Minibinder variants against a DUF1508 domain-containing protein from Mycobacteriaceae

Target sequence: MRRPGLYVRQSENGDGEFWYVIKSPNGHILATSEMFPSRSNAKRAARAFIRLVAPVTVEFSYWAGPVPPLRAKGYRLVTERIR

Starting binder, 94 residues: SSDIELAFRVAEASAKQIKDENARKEVEEFLEELKENVNNLDAMLRIISHSMSVHKAEIKRLEKKGKDKKALKLYKLQFQIASNLKKVVESEKH

In silico complex, binder last:
């Protein structure tokens, strides 16, 4: 099965801080970003970083949902191919 | 490509974002040294471990002084790059 060459996982905490992590297909963390004030800023930064990486397909993902901090019902993994 | 190759590509991208020329060249040289040893995982691990030890010592020194936050940030980035590579290389041995 062909899968993306890299995964970008966008994370957040309860303090309004957002960051991203670059992961290999086998789950190794290859890079972790600084903190950003929004998901939009983190995603834009991740896209800029990915432009510097030699050609590889990339999936961007984050957990989305209405229920605060627990990964309970109503949360789902949102995914997008960004390259 | 293997996880090691992906790790190199990501580390090179991290280096390109380093604005300080000396720090950027240091990371680029570290990565080139590792690439020259890609067929000898034990040699790669020795190079990586030495780099981590040097950068960890500098981090501890700067944290104790409480100065040079830009330098501290750069040493932490270099340590993180090496640490991430170490985990990938260790995985390839097993």
């Amino acid at each position: 099965m062909r899968r993306p060459g890299l995964y970008v996982r966008q994370s957040e905490n309860g303090d309004g801080e957002f960051w991203y992590v670059i992961k290999s297909p086998n789950g190794h963390i290859l890079a972790t970003s600084e903190m950003f004030p929004s998901r939009s800023n983190a995603k834009r930064a991740a896209r800029a970083f990915i432009r510097l990486v030699a050609p590889v397909t990339v999936e961007f993902s984050y957990w989305a949902g209405p229920v605060p901090p627990l990964r309970a019902k109503g949360y789902r993994l949102v995914t997008e191919r960004i390259r | 490509s293997s996880d090691i190759e992906l790790a190199f590509r990501v580390a090179e991208a991290s280096a390109k974002q380093i604005k300080d020329e000396n720090a950027r060249k240091e990371v680029e040289e570290f990565l080139e040294e590792l690439k020259e040893n890609v067929n000898n995982l034990d040699a790669m691990l020795r190079i990586i471990s030495h780099s981590m030890s040097v950068h960890k010592a500098e981090i501890k020194r700067l944290e104790k002084k409480g100065k040079d936050k830009k330098a501290l940030k750069l040493y932490k980035l270099q340590f993180q790059i090496a640490s991430n590579l170490k985990k990938v290389v260790e995985s390839e041995k097993h």

The site on the target combined a hydrophobic helical face (Ala45, Ala48, Phe49, Leu52, Val53), strand residues (Leu6, Ile22, Ser24, Leu30, Ala31, Thr32) and loops carrying Pro25, Asn26, His28 and Glu34. Helix 1 of the starting binder lay across the helical face and neighbouring strands, while helix 4 met the stretch from target His28 to Glu34.

All structures and outcomes here were computed, and no affinity was measured. Each variant was made from and compared with the template, meaning the best design up to that point. Changes always refer to the binder.

The first change was p.Lys16Ala in helix 1, where the lysine rested against target Leu52. The variant looked like neither a better nor a worse predicted binder than the template. Alanine only grazed Leu52, which suggested that the lysine's contact had contributed little.

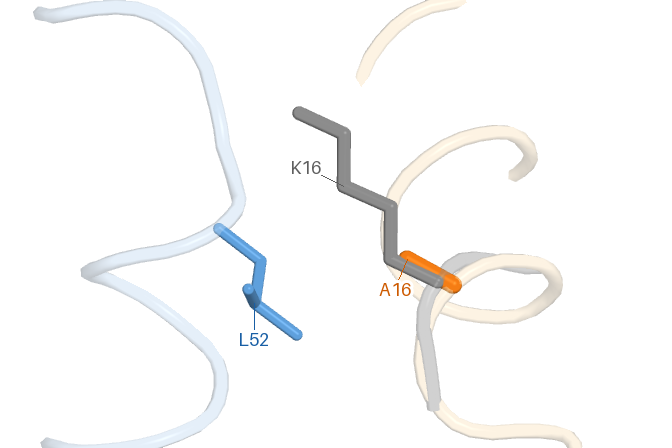
The p.Lys16Ala change beside target Leu52, with the old side chain in gray, the new one in orange and target residues in blue. Throughout, dashed lines are the polar contacts of just the one model drawn; the text counts only contacts that most of the models share.

In the same helix, p.Arg9Gln replaced an arginine that lay against target Ala54 and hydrogen-bonded to the backbone of Pro55. It probably left the binder holding the target just as tightly, according to the prediction. Glutamine lost that bond and only brushed target Val53 and Ala54, so the arginine appeared dispensable.

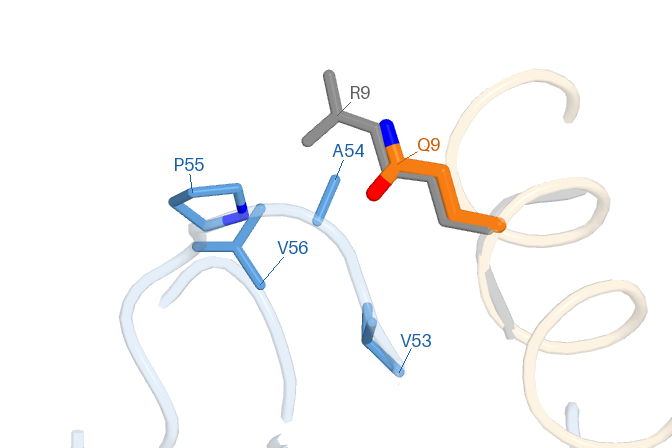
The p.Arg9Gln change with target Val53, Ala54, Pro55 and Val56.

In helix 4, p.Lys73Ala and p.Ser91Phe together removed a salt bridge to target Glu34 and a hydrogen bond to target His28. In terms of predicted binding, the pair was neither a gain nor a loss. Ala73 had no lasting contact with the target, while Phe91 leaned on His28. Either the polar links mattered little or the new ring made up for their loss.

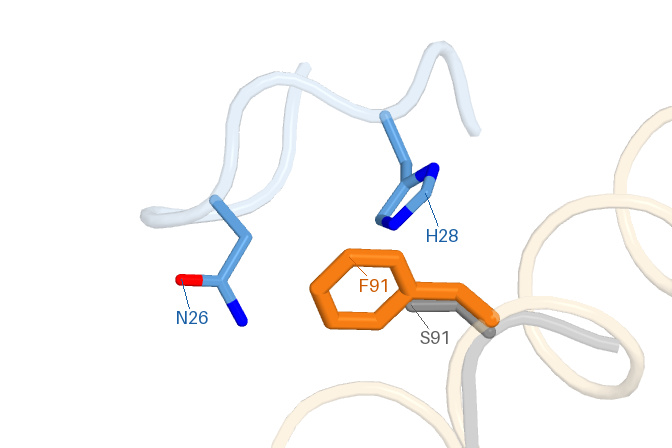
The p.Ser91Phe change with target Asn26 and His28.

The change p.Lys87Met, also in helix 4, replaced a lysine that scarcely reached target His28. The binder bearing it was predicted to stick as well as the template. Methionine stayed equally remote, presumably too far out for its hydrophobic side chain to be useful.

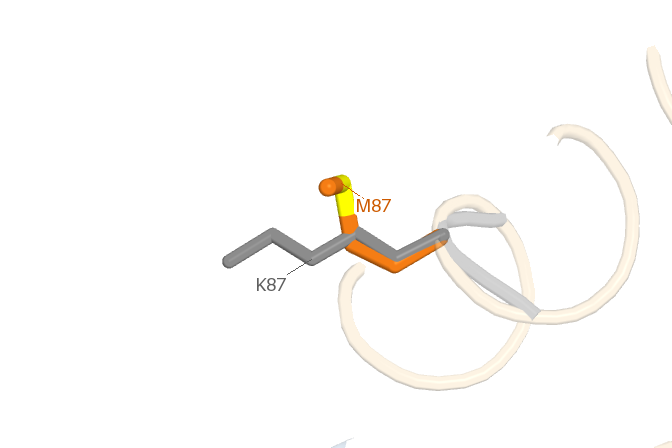
The p.Lys87Met change, with no target residue near enough to be drawn.

Near the start of helix 1, p.Leu6Tyr put an aromatic ring in place of a leucine touching target Pro25. Versus the template, it bound equally well in the model. Tyrosine spread over target Gly5, Leu6, Pro25 and Val56, but the broader contact brought no evident benefit.

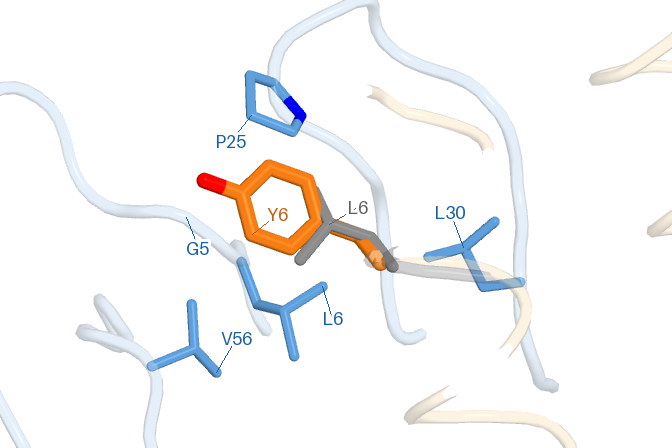
The p.Leu6Tyr change with target Gly5, Leu6, Pro25, Leu30 and Val56.

The change p.Ala13Leu enlarged a helix 1 residue nestled against target Phe49, Leu52 and Val53. This mutant looked like a large step backward in predicted binding, and no reliable bound arrangement emerged. Leucine suits hydrophobic surroundings chemically, so the likely problem was lack of room between the two helices.

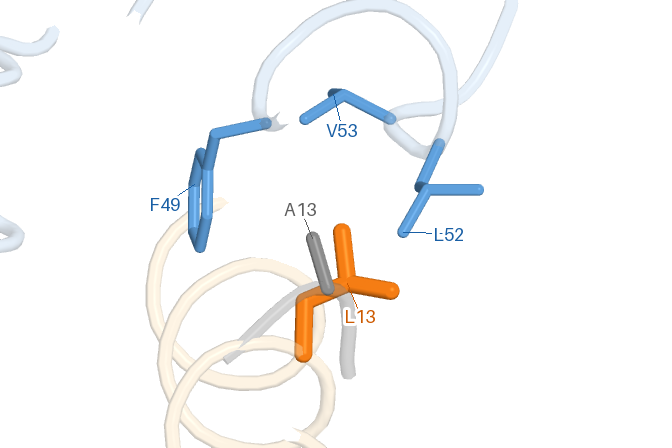
The p.Ala13Leu change with target Phe49, Leu52 and Val53.

One turn along, p.Gln17Phe replaced a glutamine lying on target Phe49 and Leu52. The variant looked like a worse predicted binder than the template. Phenylalanine kept those partners and also reached target Ala48, so lost contacts were not the explanation. The rigid ring may have fitted this surface less comfortably than a flexible chain.

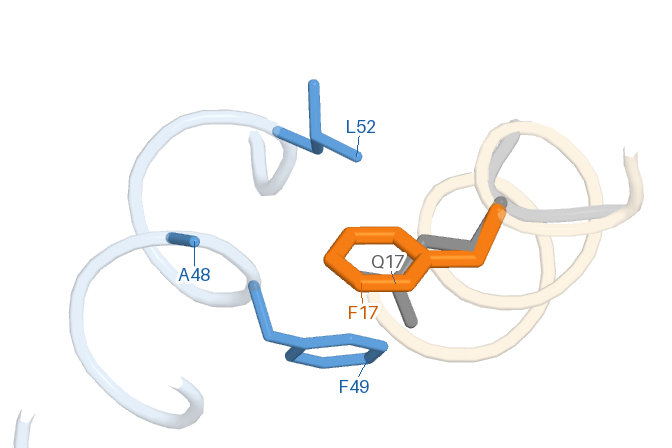
The p.Gln17Phe change with target Ala48, Phe49 and Leu52.

With p.Ala13Gln, a polar side chain replaced the alanine facing target Phe49, Leu52 and Val53. The prediction was that it probably left the binder holding on far less tightly. Glutamine kept these neighbours and hydrogen-bonded to the Phe49 backbone, but binder Arg9 lost its bond to the target and binder Lys16 came off target Leu52. Since both leucine and glutamine fared badly, size seemed to be the main constraint at position 13.

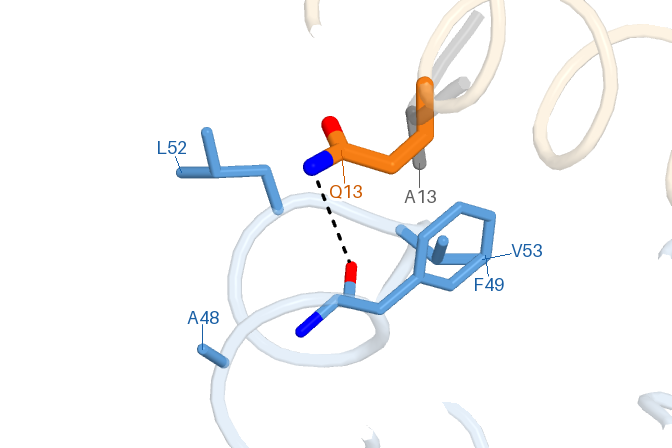
The p.Ala13Gln change with target Ala48, Phe49, Leu52 and Val53.

The change p.Leu6Phe exchanged the leucine beside target Pro25 for another aromatic residue. In terms of predicted binding, it was a step backward from the template. Phenylalanine touched target Gly5, Leu6, Pro25 and Val56, just as tyrosine had. The two rings differ only by a hydroxyl, and their contacts did not explain the different outcomes.

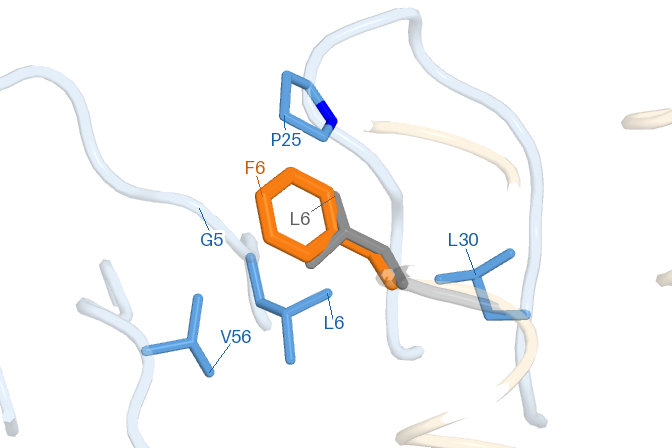
The p.Leu6Phe change with target Gly5, Leu6, Pro25, Leu30 and Val56.

The next variant combined p.Arg9Leu, at the arginine contacting target Ala54 and Pro55, with p.Gln17Met, at the glutamine on target Phe49 and Leu52. The binder bearing both was predicted to stick better, and it became the template. Leu9 kept the Ala54 contact without the hydrogen bond, and Met17 lay on Phe49 and Leu52. Nonpolar side chains plausibly matched this greasy surface better, with methionine flexible enough to adapt to it, but neither change was tested alone.

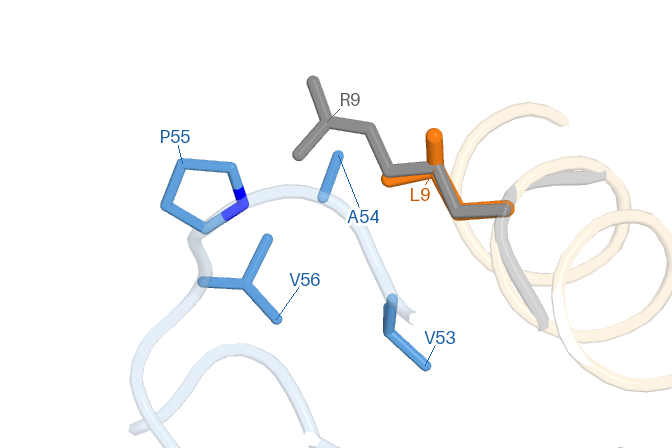
The p.Arg9Leu change with target Val53, Ala54, Pro55 and Val56.

Helix 1 then received p.Ser14Ala and p.Lys16Ile. The serine had only skimmed target Ala31 and Phe49, while the lysine now both touched target Leu52 and hydrogen-bonded to its backbone. Versus the template, the pair was computed to bind equally well. Ala14 stayed marginally in touch with Phe49, and Ile16 rested on Leu52 without the bond, again suggesting that position 16 was tolerant.

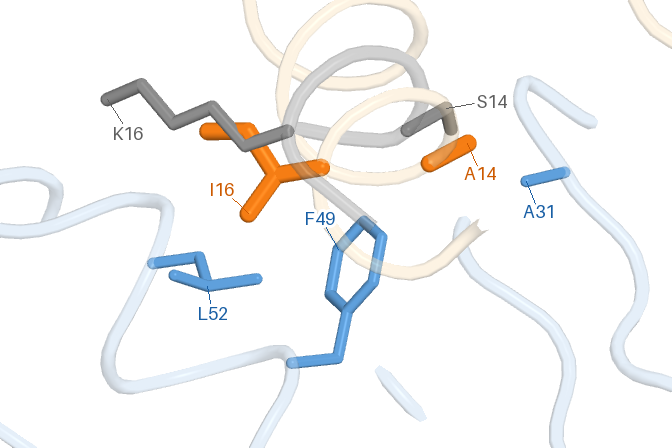
The p.Ser14Ala and p.Lys16Ile changes with target Ala31, Phe49 and Leu52.

Two charges in helix 4 were reversed by p.Lys73Asp and p.Lys87Glu, at the lysine paired with target Glu34 and the one just within reach of target His28. In the prediction, this mutant looked like a wash. Asp73 made no persistent target contact, and Glu87 remained at the fringe of His28. Two variants had now given up the salt bridge at no net cost, so it was probably of little value.

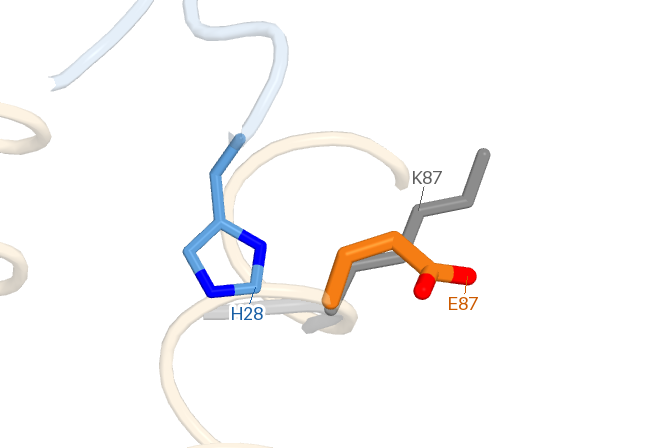
The p.Lys87Glu change with target His28.

The change p.Val10Phe enlarged the helix 1 valine seated among target Leu6, Ile22, Leu30 and Phe49. The variant looked like a far worse predicted binder, and it could not be placed on the target with confidence. Valine probably already filled this hydrophobic hollow, leaving no space for a ring.

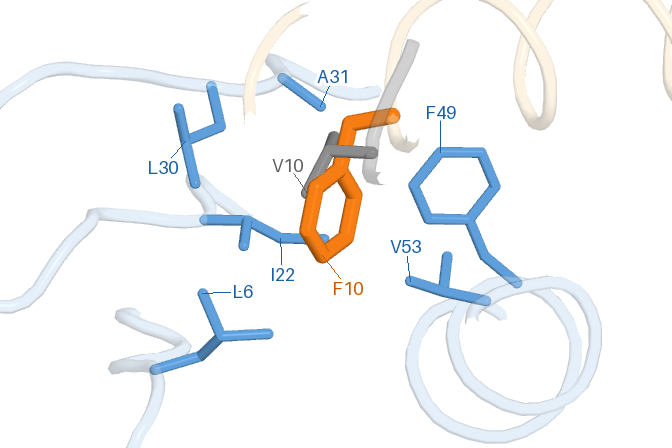
The p.Val10Phe change with target Leu6, Ile22, Leu30, Ala31, Phe49 and Val53.

In helix 4, p.Asn84Asp altered an asparagine that touched target Leu30 and hydrogen-bonded to its backbone. By the prediction, it probably left the binder holding the target more tightly, and this variant became the template. Aspartate lay against target Leu30 and Ala31 and bonded to the backbone of Thr32 instead. A carboxylate is a good acceptor for a backbone NH, which may have anchored the helix better along this strand. Helix 1 contacts shifted too, with binder Leu6 moving from target Gly5 and Pro25 to Ser24 and Leu30, and binder Met17 reaching target Ala45.

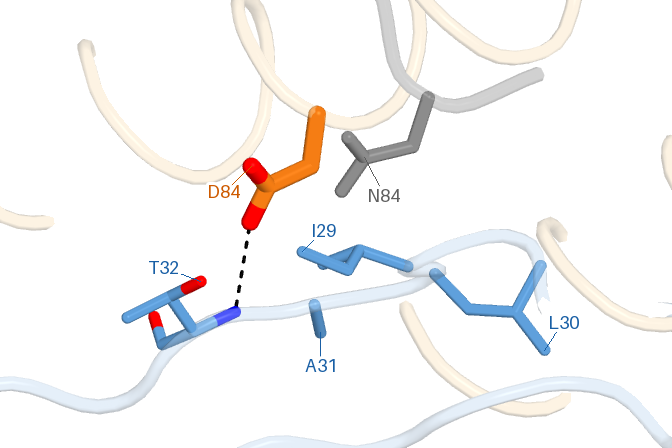
The p.Asn84Asp change with target Ile29, Leu30, Ala31 and Thr32.

On this template, p.Val10Phe was tried again, the valine still being surrounded by target Leu6, Ile22, Leu30 and Phe49. In terms of predicted binding, it was a large step backward. Once more no trustworthy complex was obtained, consistent with a hollow too small for phenylalanine.

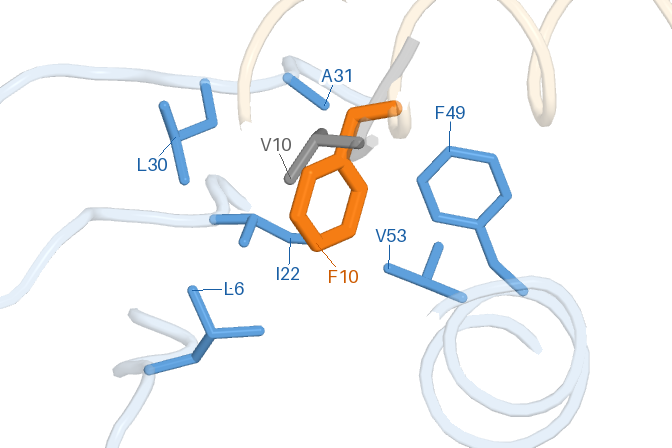
The p.Val10Phe change on the Asp84 template, with target Leu6, Ile22, Leu30, Ala31, Phe49 and Val53.

The change p.Leu9Phe replaced a leucine that by now made only glancing contact with target Val53 and Val56. The binder bearing it was expected to stick as well as the template. The ring settled on both valines, while binder Lys16 lost contact with target Leu52. Position 9 apparently had room for bulk without profiting from it.

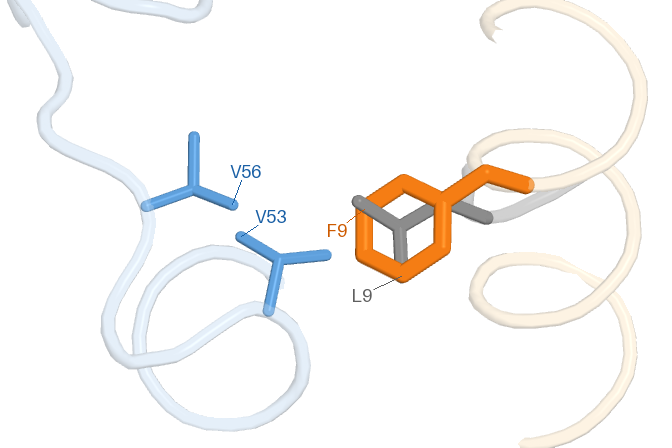
The p.Leu9Phe change with target Val53 and Val56.

With p.Leu6Ile, an isomer replaced the leucine lying on target Leu6, Ser24 and Leu30. Versus the template, it bound worse in the model. Isoleucine traded Ser24 for target Val56, and binder Met17, Gln80 and Asp84 lost their contacts with target Ala48, Thr32 and Ala31, respectively. Branching next to the backbone may have altered how the binder sat, suggesting that shape mattered here as well as hydrophobicity.

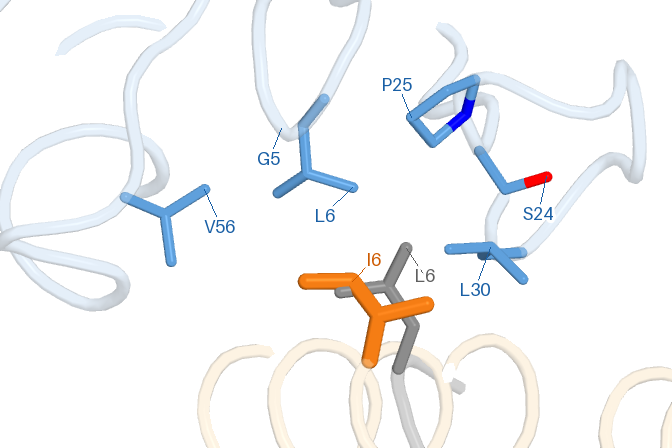
The p.Leu6Ile change with target Gly5, Leu6, Ser24, Pro25, Leu30 and Val56.

The change p.Ser14Gln lengthened the helix 1 serine that lightly touched target Ala31 and Phe49. This mutant looked like an improvement in predicted binding and became the template. Glutamine only brushed target Ala31 and Thr32, while binder Leu9 settled onto target Val53 and a few contacts elsewhere were lost. The contacts offered no clear explanation for the gain.

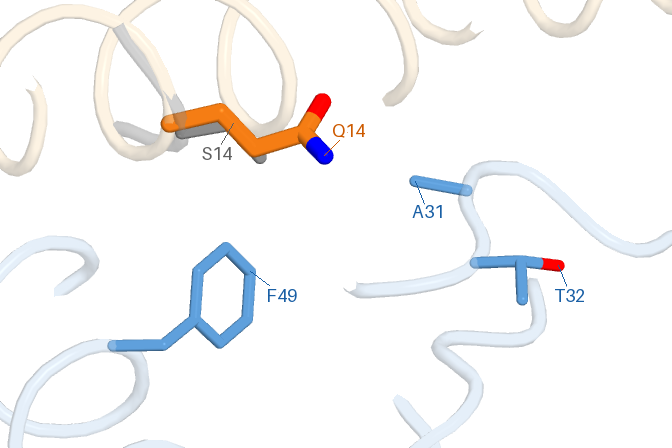
The p.Ser14Gln change with target Ala31, Thr32 and Phe49.

That variant was the best overall, carrying p.Arg9Leu, p.Ser14Gln, p.Gln17Met and p.Asn84Asp. It was predicted to bind far better than the starting design, with a confidently modelled interface.

Final sequence: SSDIELAFLVAEAQAKMIKDENARKEVEEFLEELKENVNNLDAMLRIISHSMSVHKAEIKRLEKKGKDKKALKLYKLQFQIASDLKKVVESEKH

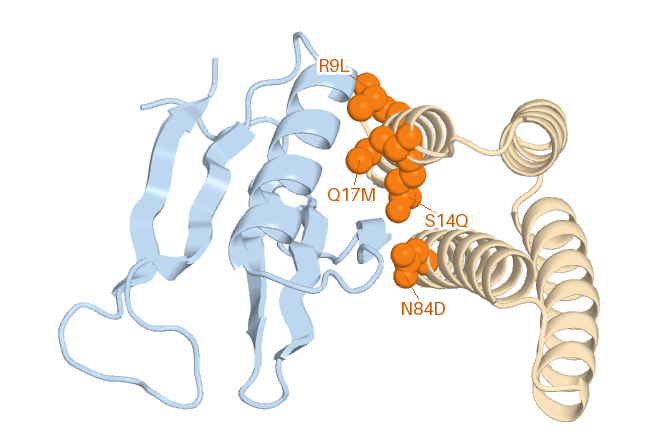
The final complex, with the target in pale blue, the binder in pale orange and side chains that differ from the start as orange spheres.

For this target, the predictions favored a closely fitting, largely nonpolar face on binder helix 1. Its centre was Val10, among target Leu6, Ile22, Leu30 and Phe49, and Ala13, against target Phe49 and Leu52. Enlarging either caused the greatest predicted losses. Around them, the models favored Leu9 together with flexible Met17 on the target's helical face, and glutamine at position 14. Leucine suited position 6, where tyrosine was tolerated. Phenylalanine at 6 or 17 and isoleucine at 6 were best avoided.

On helix 4, the predictions favored aspartate at position 84, hydrogen-bonded to the backbone of target Thr32. Binder Asp3, bonded to target Ser24 and His28, and binder Val88, on target Leu30, also lay in the final interface but were never varied. Positions 16, 73, 87 and 91 accepted the changes tried, and neither added aromatic contact nor the salt bridge to target Glu34 showed a clear predicted benefit.